Scientist: The binder covers a stretch of beta sheet and adjoining loops on GrlR, a negative regulator of type III secretion from Pseudomonadota.

The target sequence is MTIRNGLYHIRIEMLDAVQGGNQGVMVMRDGSMRGGDSFFFAYGSYTSADGKWKGELTNEEHSPSFDERPVWGRKVVTIGFSGTYNDETAYGEGIALAGKRSIRFKGNLRLLVPD

The starting 76-residue minibinder is MIKINDKYSLELITGKTGDGDVSVFVQLERNDDPDDYELVAHKFYDEDEKGGLTEEEVGQQFLEKSAAEVRAILAQ

Backbone model:
């Protein structure tokens, strides 16, 4: 069984005492990820099997934030992740590059509208 | 870090998850202005892809591969 295709809610939380997070929506379809929020759009890919998944995602600014400062602190953020999933949720942990630093994060996806 | 030529160098940045998976990032930066950089290569390694290598070993191998690719592009 692979991750179900559909529209998901996604919530990202930063780790290692880094304050911040983000929420948005993500379409998961046949190994493709496409999504976004008010300021960023995201694209990437994943593989999934046997309750485990992994992938890569790029998050890019499409609209300036309130103070011209992106939510992630950079206009483009590159993310690698892996984790677990079931019929309606997925969990991942990963690494995001922010400037010249890697930052650990965790993410939670919840199925909103199945295909 | 690998110096590419008099103008540019490659910098390696890595990170590891709680499960031991590794991300590697390679940034091209100007030798005279390290704040002038861009990401040119990256990869996420799970247990199978690490093949028993440490975070440091995975990073170094990826950095050397990236340096060869960048040098080939610049030689065009």
């Amino acid at each position: 069984m692979t991750i179900r295709n559909g529209l998901y809610h996604i919530r990202i939380e930063m780790l290692d005492a880094v304050q911040g997070g983000n929420q948005g929506v993500m379409v998961m379809r046949d190994g493709s990820m496409r999504g976004g929020d008010s300021f960023f759009f995201a694209y990437g890919s994943y593989t999934s099997a046997d309750g485990k998944w992994k992938g890569e995602l790029t998050n890019e600014e499409h609209s300036p934030s309130f103070d011209e400062r992106p939510v992630w602190g950079r206009k483009v953020v590159t993310i690698g992740f892996s984790g677990t999933y079931n019929d309606e949720t997925a969990y991942g942990e990963g690494i995001a590059l922010a400037g010249k630093r890697s930052i650990r994060f965790k993410g939670n996806l919840r199925l909103l509208v199945p295909d | 870090m690998i110096k590419i030529n008099d103008k540019y160098s490659l910098e390696l940045i890595t990170g590891k998850t709680g499960d031991g998976d590794v991300s590697v990032f390679v940034q091209l930066e100007r030798n005279d202005d390290p704040d002038d950089y861009e990401l040119v290569a990256h990869k996420f390694y799970d247990e199978d892809e690490k093949g028993g290598l440490t975070e440091e070993e995975v990073g170094q191998q990826f950095l050397e591969k990236s340096a060869a690719e960048v040098r080939a592009i610049l030689a065009q």

How are its variants judged?

Colleague: Every structure and binding change is computed, not measured. Each variant is compared with the baseline, the best design so far, and only improvements carry forward.

Scientist: Binder E29 forms a salt bridge with target K100, while binder Y37 hydrogen-bonds to R74 and rests against G99 and K100. Is E29V with Y37E likely to gain or lose affinity?

Colleague: Likely to lose a great deal. No reliable bound arrangement emerges. Removing the salt bridge and the aromatic ring may loosen the hold on these target loops, though neither mutation is isolated.

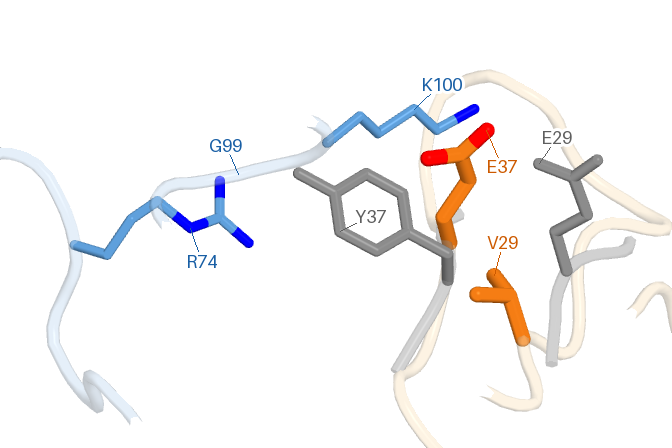
Y37E and E29V, overlaid on the earlier pose, with old side chains gray, new ones orange, and target R74, G99 and K100 blue. Each close-up shows one of several predicted models, with close polar atoms joined by dashes; the text follows the consensus of the predictions, so the two can differ.

Scientist: Binder K16 grazes target I95 and R104, and loop residue E47 has no lasting contact. Say we introduce K16E and E47Q. Gain, loss, or no real change?

Colleague: A predicted gain, making this the baseline. E16 still only grazes those residues and Q47 stays uninvolved, so contacts don't explain it. Reversing a positive charge near R104 might help.

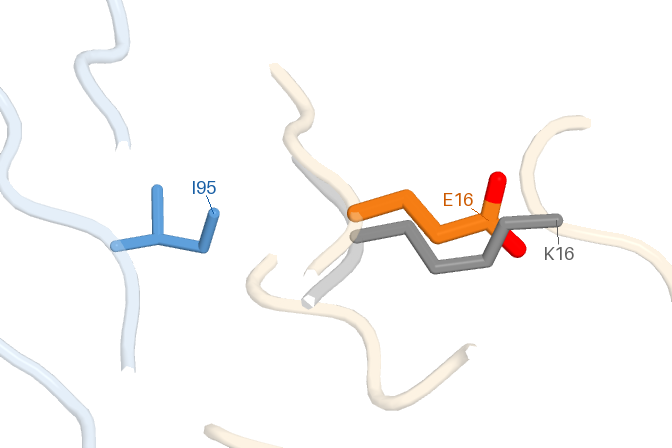
K16E beside target I95.

Scientist: Binder L39 lies against target T78 and L97, and binder E49 pairs with K54. Does L39W with E49W raise, lower, or preserve binding?

Colleague: It lowers predicted binding sharply, leaving the binder's placement uncertain. Tryptophan may be too bulky at 39, and at 49 it cannot form the salt bridge.

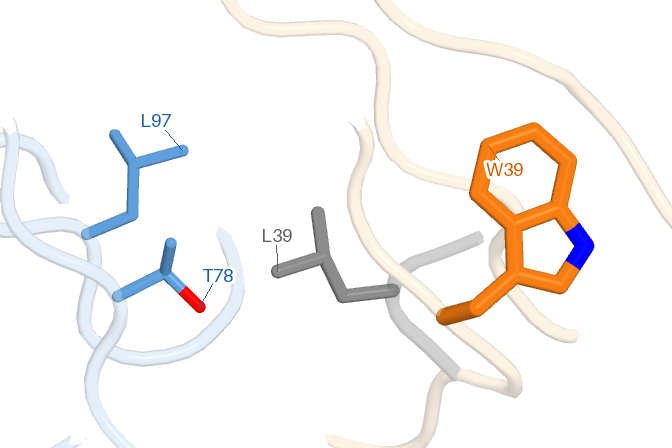
L39W with target T78 and L97.

Scientist: In binder strand 2, G18 just brushes target R104; in strand 4, F44 covers G80, F81 and S82. How would G18F with F44T fare?

Colleague: Likely better than the baseline, which it replaces. F18 spreads over target S82, G83, T84, Y91 and E93, with a backbone hydrogen bond to S82. T44 leans on K54, makes backbone hydrogen bonds to K54 and E56, and bonds to the backbone of G55 and F81. Binder T17 gains F81 and S82 but leaves I95, while T14 loses its bond to S102. The new ring probably buries more surface, and threonine may suit the target's exposed backbone, but the credit cannot be divided.

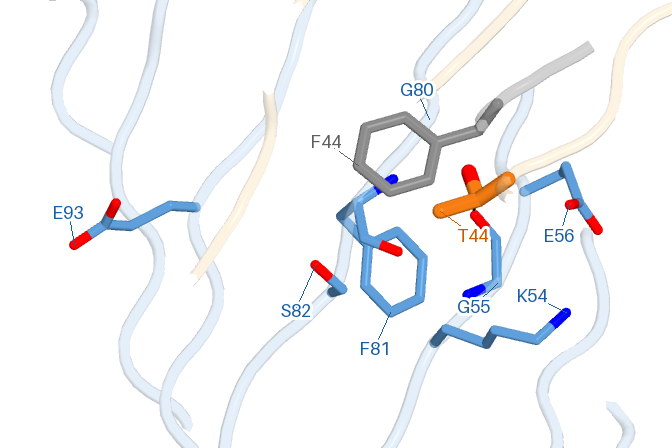
F44T among target K54, G55, E56, G80, F81 and S82.

Scientist: Binder T17 now touches target F81 and G94 and hydrogen-bonds to S82, next to F18 on its patch. Is T17S with F18E likely to gain or lose affinity?

Colleague: Likely to lose heavily. S17 keeps only G94. E18 finds a salt bridge with target K106 but gives up the ring's contacts and, like binder D19, sits near E93. Lost packing and charge repulsion plausibly outweigh the new pairing.

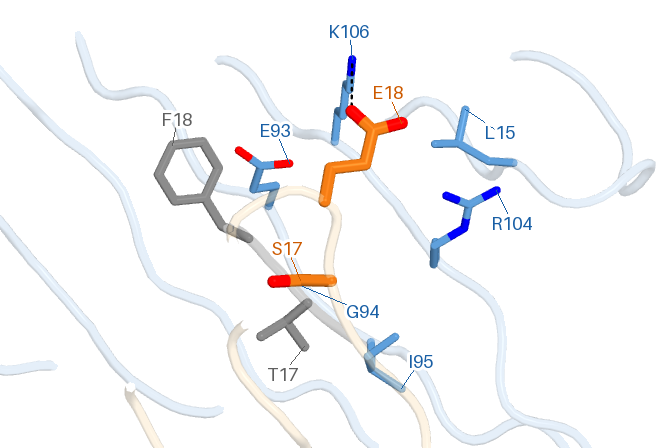
F18E and T17S near target E93, G94 and K106, with the old binder overlaid on the new pose.

Scientist: Binder E16 has a backbone hydrogen bond to target R104. Say we introduce E16V. Gain, loss, or no real change?

Colleague: No real change is predicted, so E16 stays. V16 lacks that bond and only skims I95, suggesting that neither the bond nor the negative charge is essential.

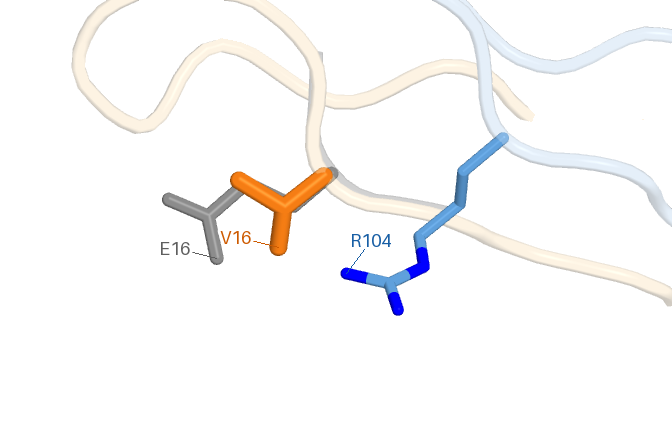
E16V beside target R104.

Scientist: Binder F18 covers the target patch around Y91, and E49 pairs with target K54. Does F18Y with E49W raise, lower, or preserve binding?

Colleague: It lowers computed binding greatly. Y18 keeps the same contacts, but W49 hardly reaches K54, and binder T44 loses its hold on that lysine, although D46 gains a salt bridge there. Disruption around K54 could be responsible, though a cost from the added hydroxyl remains possible.

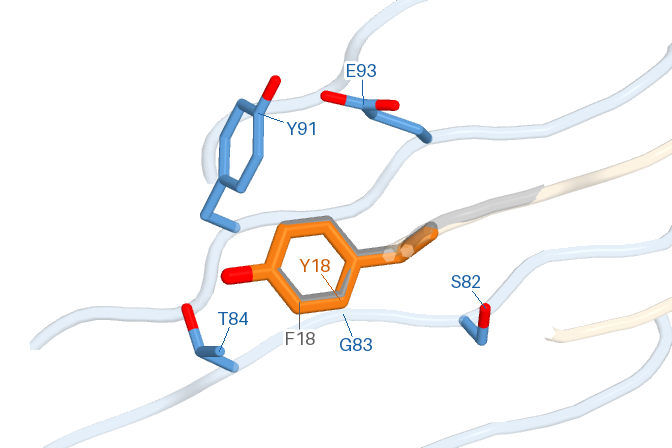
F18Y with target S82, G83, T84, Y91 and E93.

Scientist: Binder F25, in strand 3, nestles against target T78, I79, I95 and L97, while F18 covers the Y91 patch. How would F18V with F25E fare?

Colleague: Likely far worse than the baseline, with no dependable complex predicted. Valine offers less surface, and glutamate would put a charge against largely hydrophobic residues. Either could hurt.

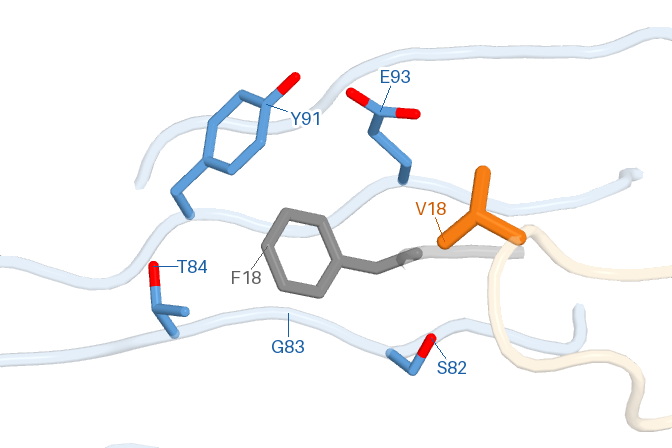
F18V with target S82, G83, T84, Y91 and E93.

Scientist: Binder S23 sits against target G80, and T17 meets F81, S82 and G94. Is T17S with S23W likely to gain or lose affinity?

Colleague: Likely to lose substantially. W23 reaches target F81, E93, G94, I95 and R104 and hydrogen-bonds to S82. However, S17 shifts to E93, and binder F18 leaves S82 and G83, its backbone bond moving to E93. The large ring seems to win contacts by displacing its neighbours, though T17S may contribute.

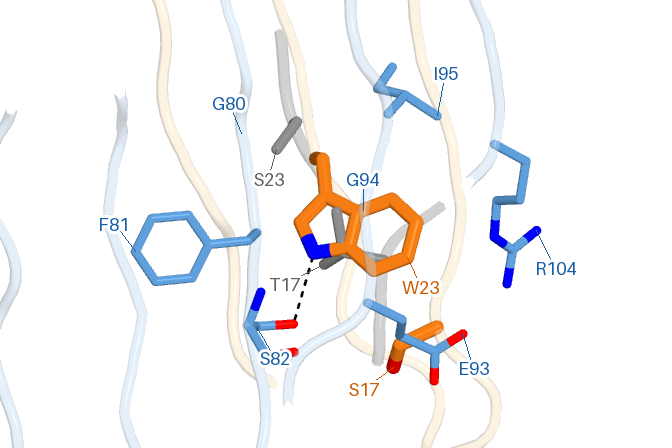
S23W and T17S among target G80, F81, S82, E93, G94, I95 and R104.

Scientist: Binder T44 hydrogen-bonds with target K54, G55, E56 and F81, and loop residue D46 leans on K54. Say we introduce T44I and D46F. Gain, loss, or no real change?

Colleague: A large predicted loss, without a trustworthy binding geometry. Isoleucine is branched like threonine but lacks the hydroxyl that can bond to the target backbone. That may matter, as may the bulk at 46.

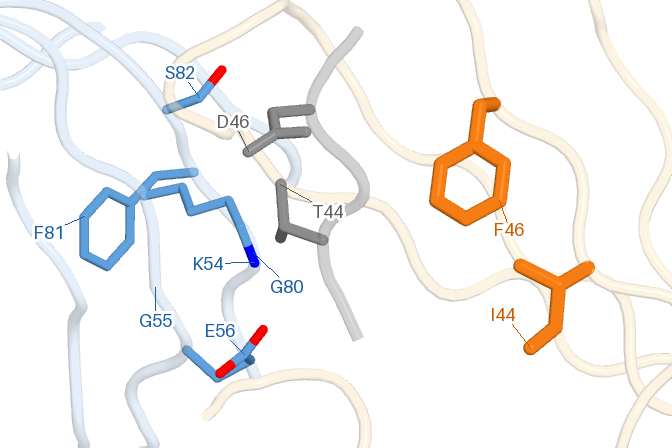
T44I and D46F, overlaid on the earlier pose, near target K54, G55, E56 and F81.

Scientist: Binder E49 forms its salt bridge with target K54. Does E49D raise, lower, or preserve binding?

Colleague: It preserves predicted binding, and E49 stays. D49 keeps the bridge, and binder D46 also pairs with K54 as T44 loses contact with it. A shorter acid apparently suffices.

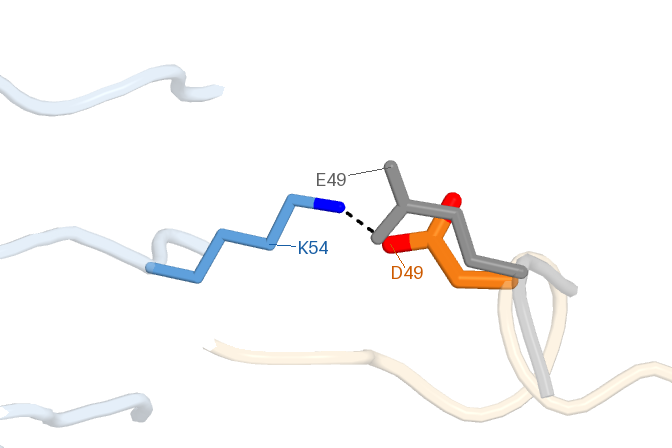
E49D beside target K54.

Scientist: Binder D46 rests against that same lysine. How would D46L fare?

Colleague: Likely on par with the baseline. L46 still touches K54, so the charge at 46 looks dispensable. Binder T17 gains a backbone bond to target R104 while T44 loses its bond to F81, perhaps an even trade.

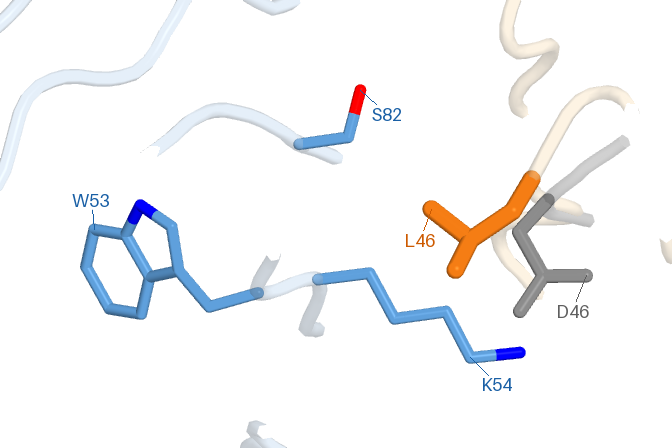
D46L with target W53, K54 and S82.

Scientist: Binder E16 has its backbone bond to target R104, and Y37 now simply lies against G99 and K100. Is E16D with Y37F likely to gain or lose affinity?

Colleague: Likely neither; predicted affinity holds. D16 only brushes I95, while F37 keeps the ring's contacts. The tyrosine hydroxyl seems to add little here.

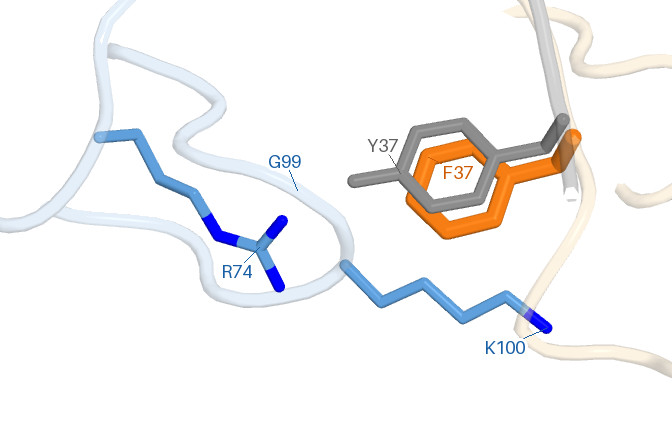
Y37F with target R74, G99 and K100.

Scientist: Binder L39, in strand 4, currently presses against target T78. Say we introduce L39A. Gain, loss, or no real change?

Colleague: A predicted gain, and this becomes the baseline. A39 scarcely meets T78, but binder H42 gains hydrogen bonds to the backbone of target L57 and I79. Binder D19 also pairs with K52, while D46 leaves K54. A smaller side chain probably lets the strand settle into a better fit.

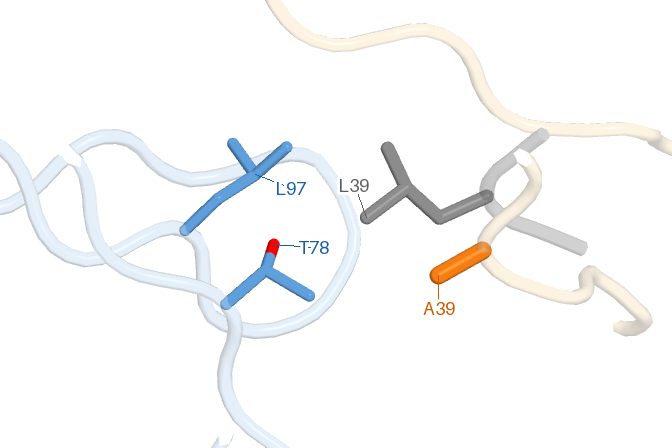
L39A with target T78 and L97.

Scientist: Binder T17 contacts target F81, S82 and G94, and T44 bonds with K54, G55, E56 and F81. Does T17Q with T44E raise, lower, or preserve binding?

Colleague: It lowers expected binding severely, and no convincing docked structure appears. Longer side chains may not fit where the threonines sit, and glutamate cannot replace a hydroxyl as a hydrogen-bond donor.

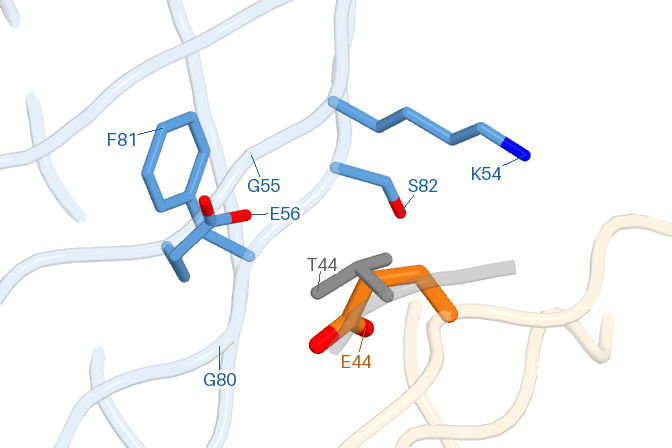
T44E among target K54, G55, E56, G80, F81 and S82.

Scientist: Binder E29 still pairs with target K100. How would E29Q fare?

Colleague: Likely level with the baseline, which stays. Q29 hydrogen-bonds to K100, so a neutral polar partner appears adequate.

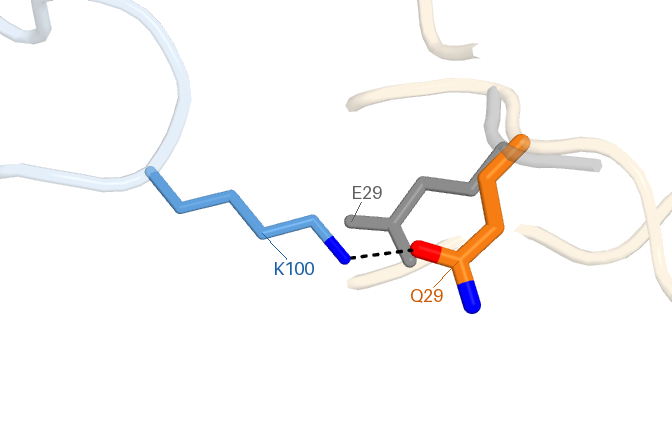
E29Q beside target K100.

Scientist: Binder E11 also forms a salt bridge with K100, and F25 sits on target T78, I79, I95 and L97. Is E11D with F25Y likely to gain or lose affinity?

Colleague: Likely to lose a lot. D11 hardly reaches K100. Y25 keeps the packing and adds hydrogen bonds to the backbone of G80 and I95. Binder Y37 regains its bond to R74, but H42 loses packing against I79. The lost salt bridge or the cost of burying a hydroxyl may outweigh the added bonds.

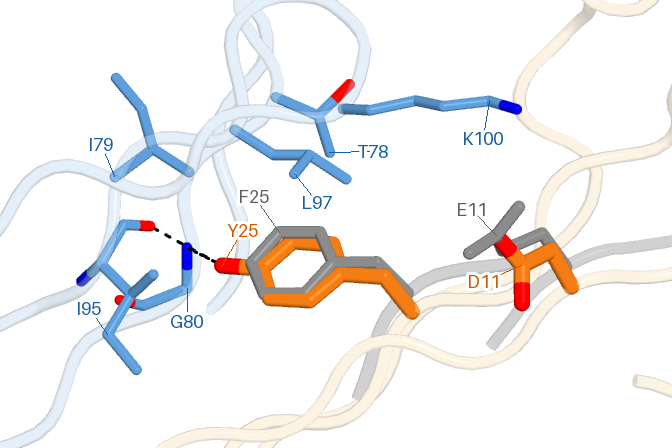
F25Y and E11D with target T78, I79, G80, I95, L97 and K100.

Scientist: Which design is best overall?

Colleague: The one carrying K16E, G18F, L39A, F44T and E47Q. It is predicted to bind far better than the start, with a confidently modelled interface.

Its sequence is MIKINDKYSLELITGETFDGDVSVFVQLERNDDPDDYEAVAHKTYDQDEKGGLTEEEVGQQFLEKSAAEVRAILAQ

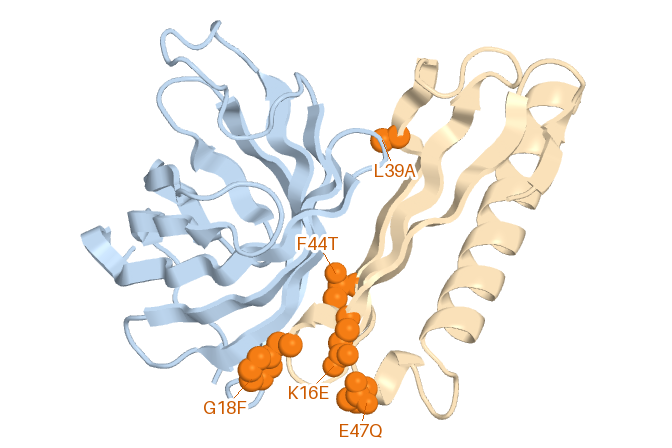
The final complex, with the target pale blue, the binder pale orange, and side chains that differ from the start as orange spheres.

Scientist: So what does this target want from a binder?

Colleague: The predictions favor phenylalanine at binder 18, over the target's Y91 patch, and at 25, against I95 and L97. They favor compact residues nearby: threonine at 17 and 44, serine at 23 and alanine at 39, with H42 and T44 bonding to the target backbone. Around the edge, acids at binder 11, 19 and 49 meet target K100, K52 and K54, respectively. Position 29 accepts glutamine, 37 accepts phenylalanine, and 16 and 46 tolerate aliphatic residues.

They disfavor bulk at 23 or 39, acids replacing the rings at 18, 25 or 37, longer side chains at 17 or 44, and tryptophan at 49. Even tyrosine at 18 or 25 is suspect. Those warnings all come from paired mutations, so the blame on any single position remains an inference.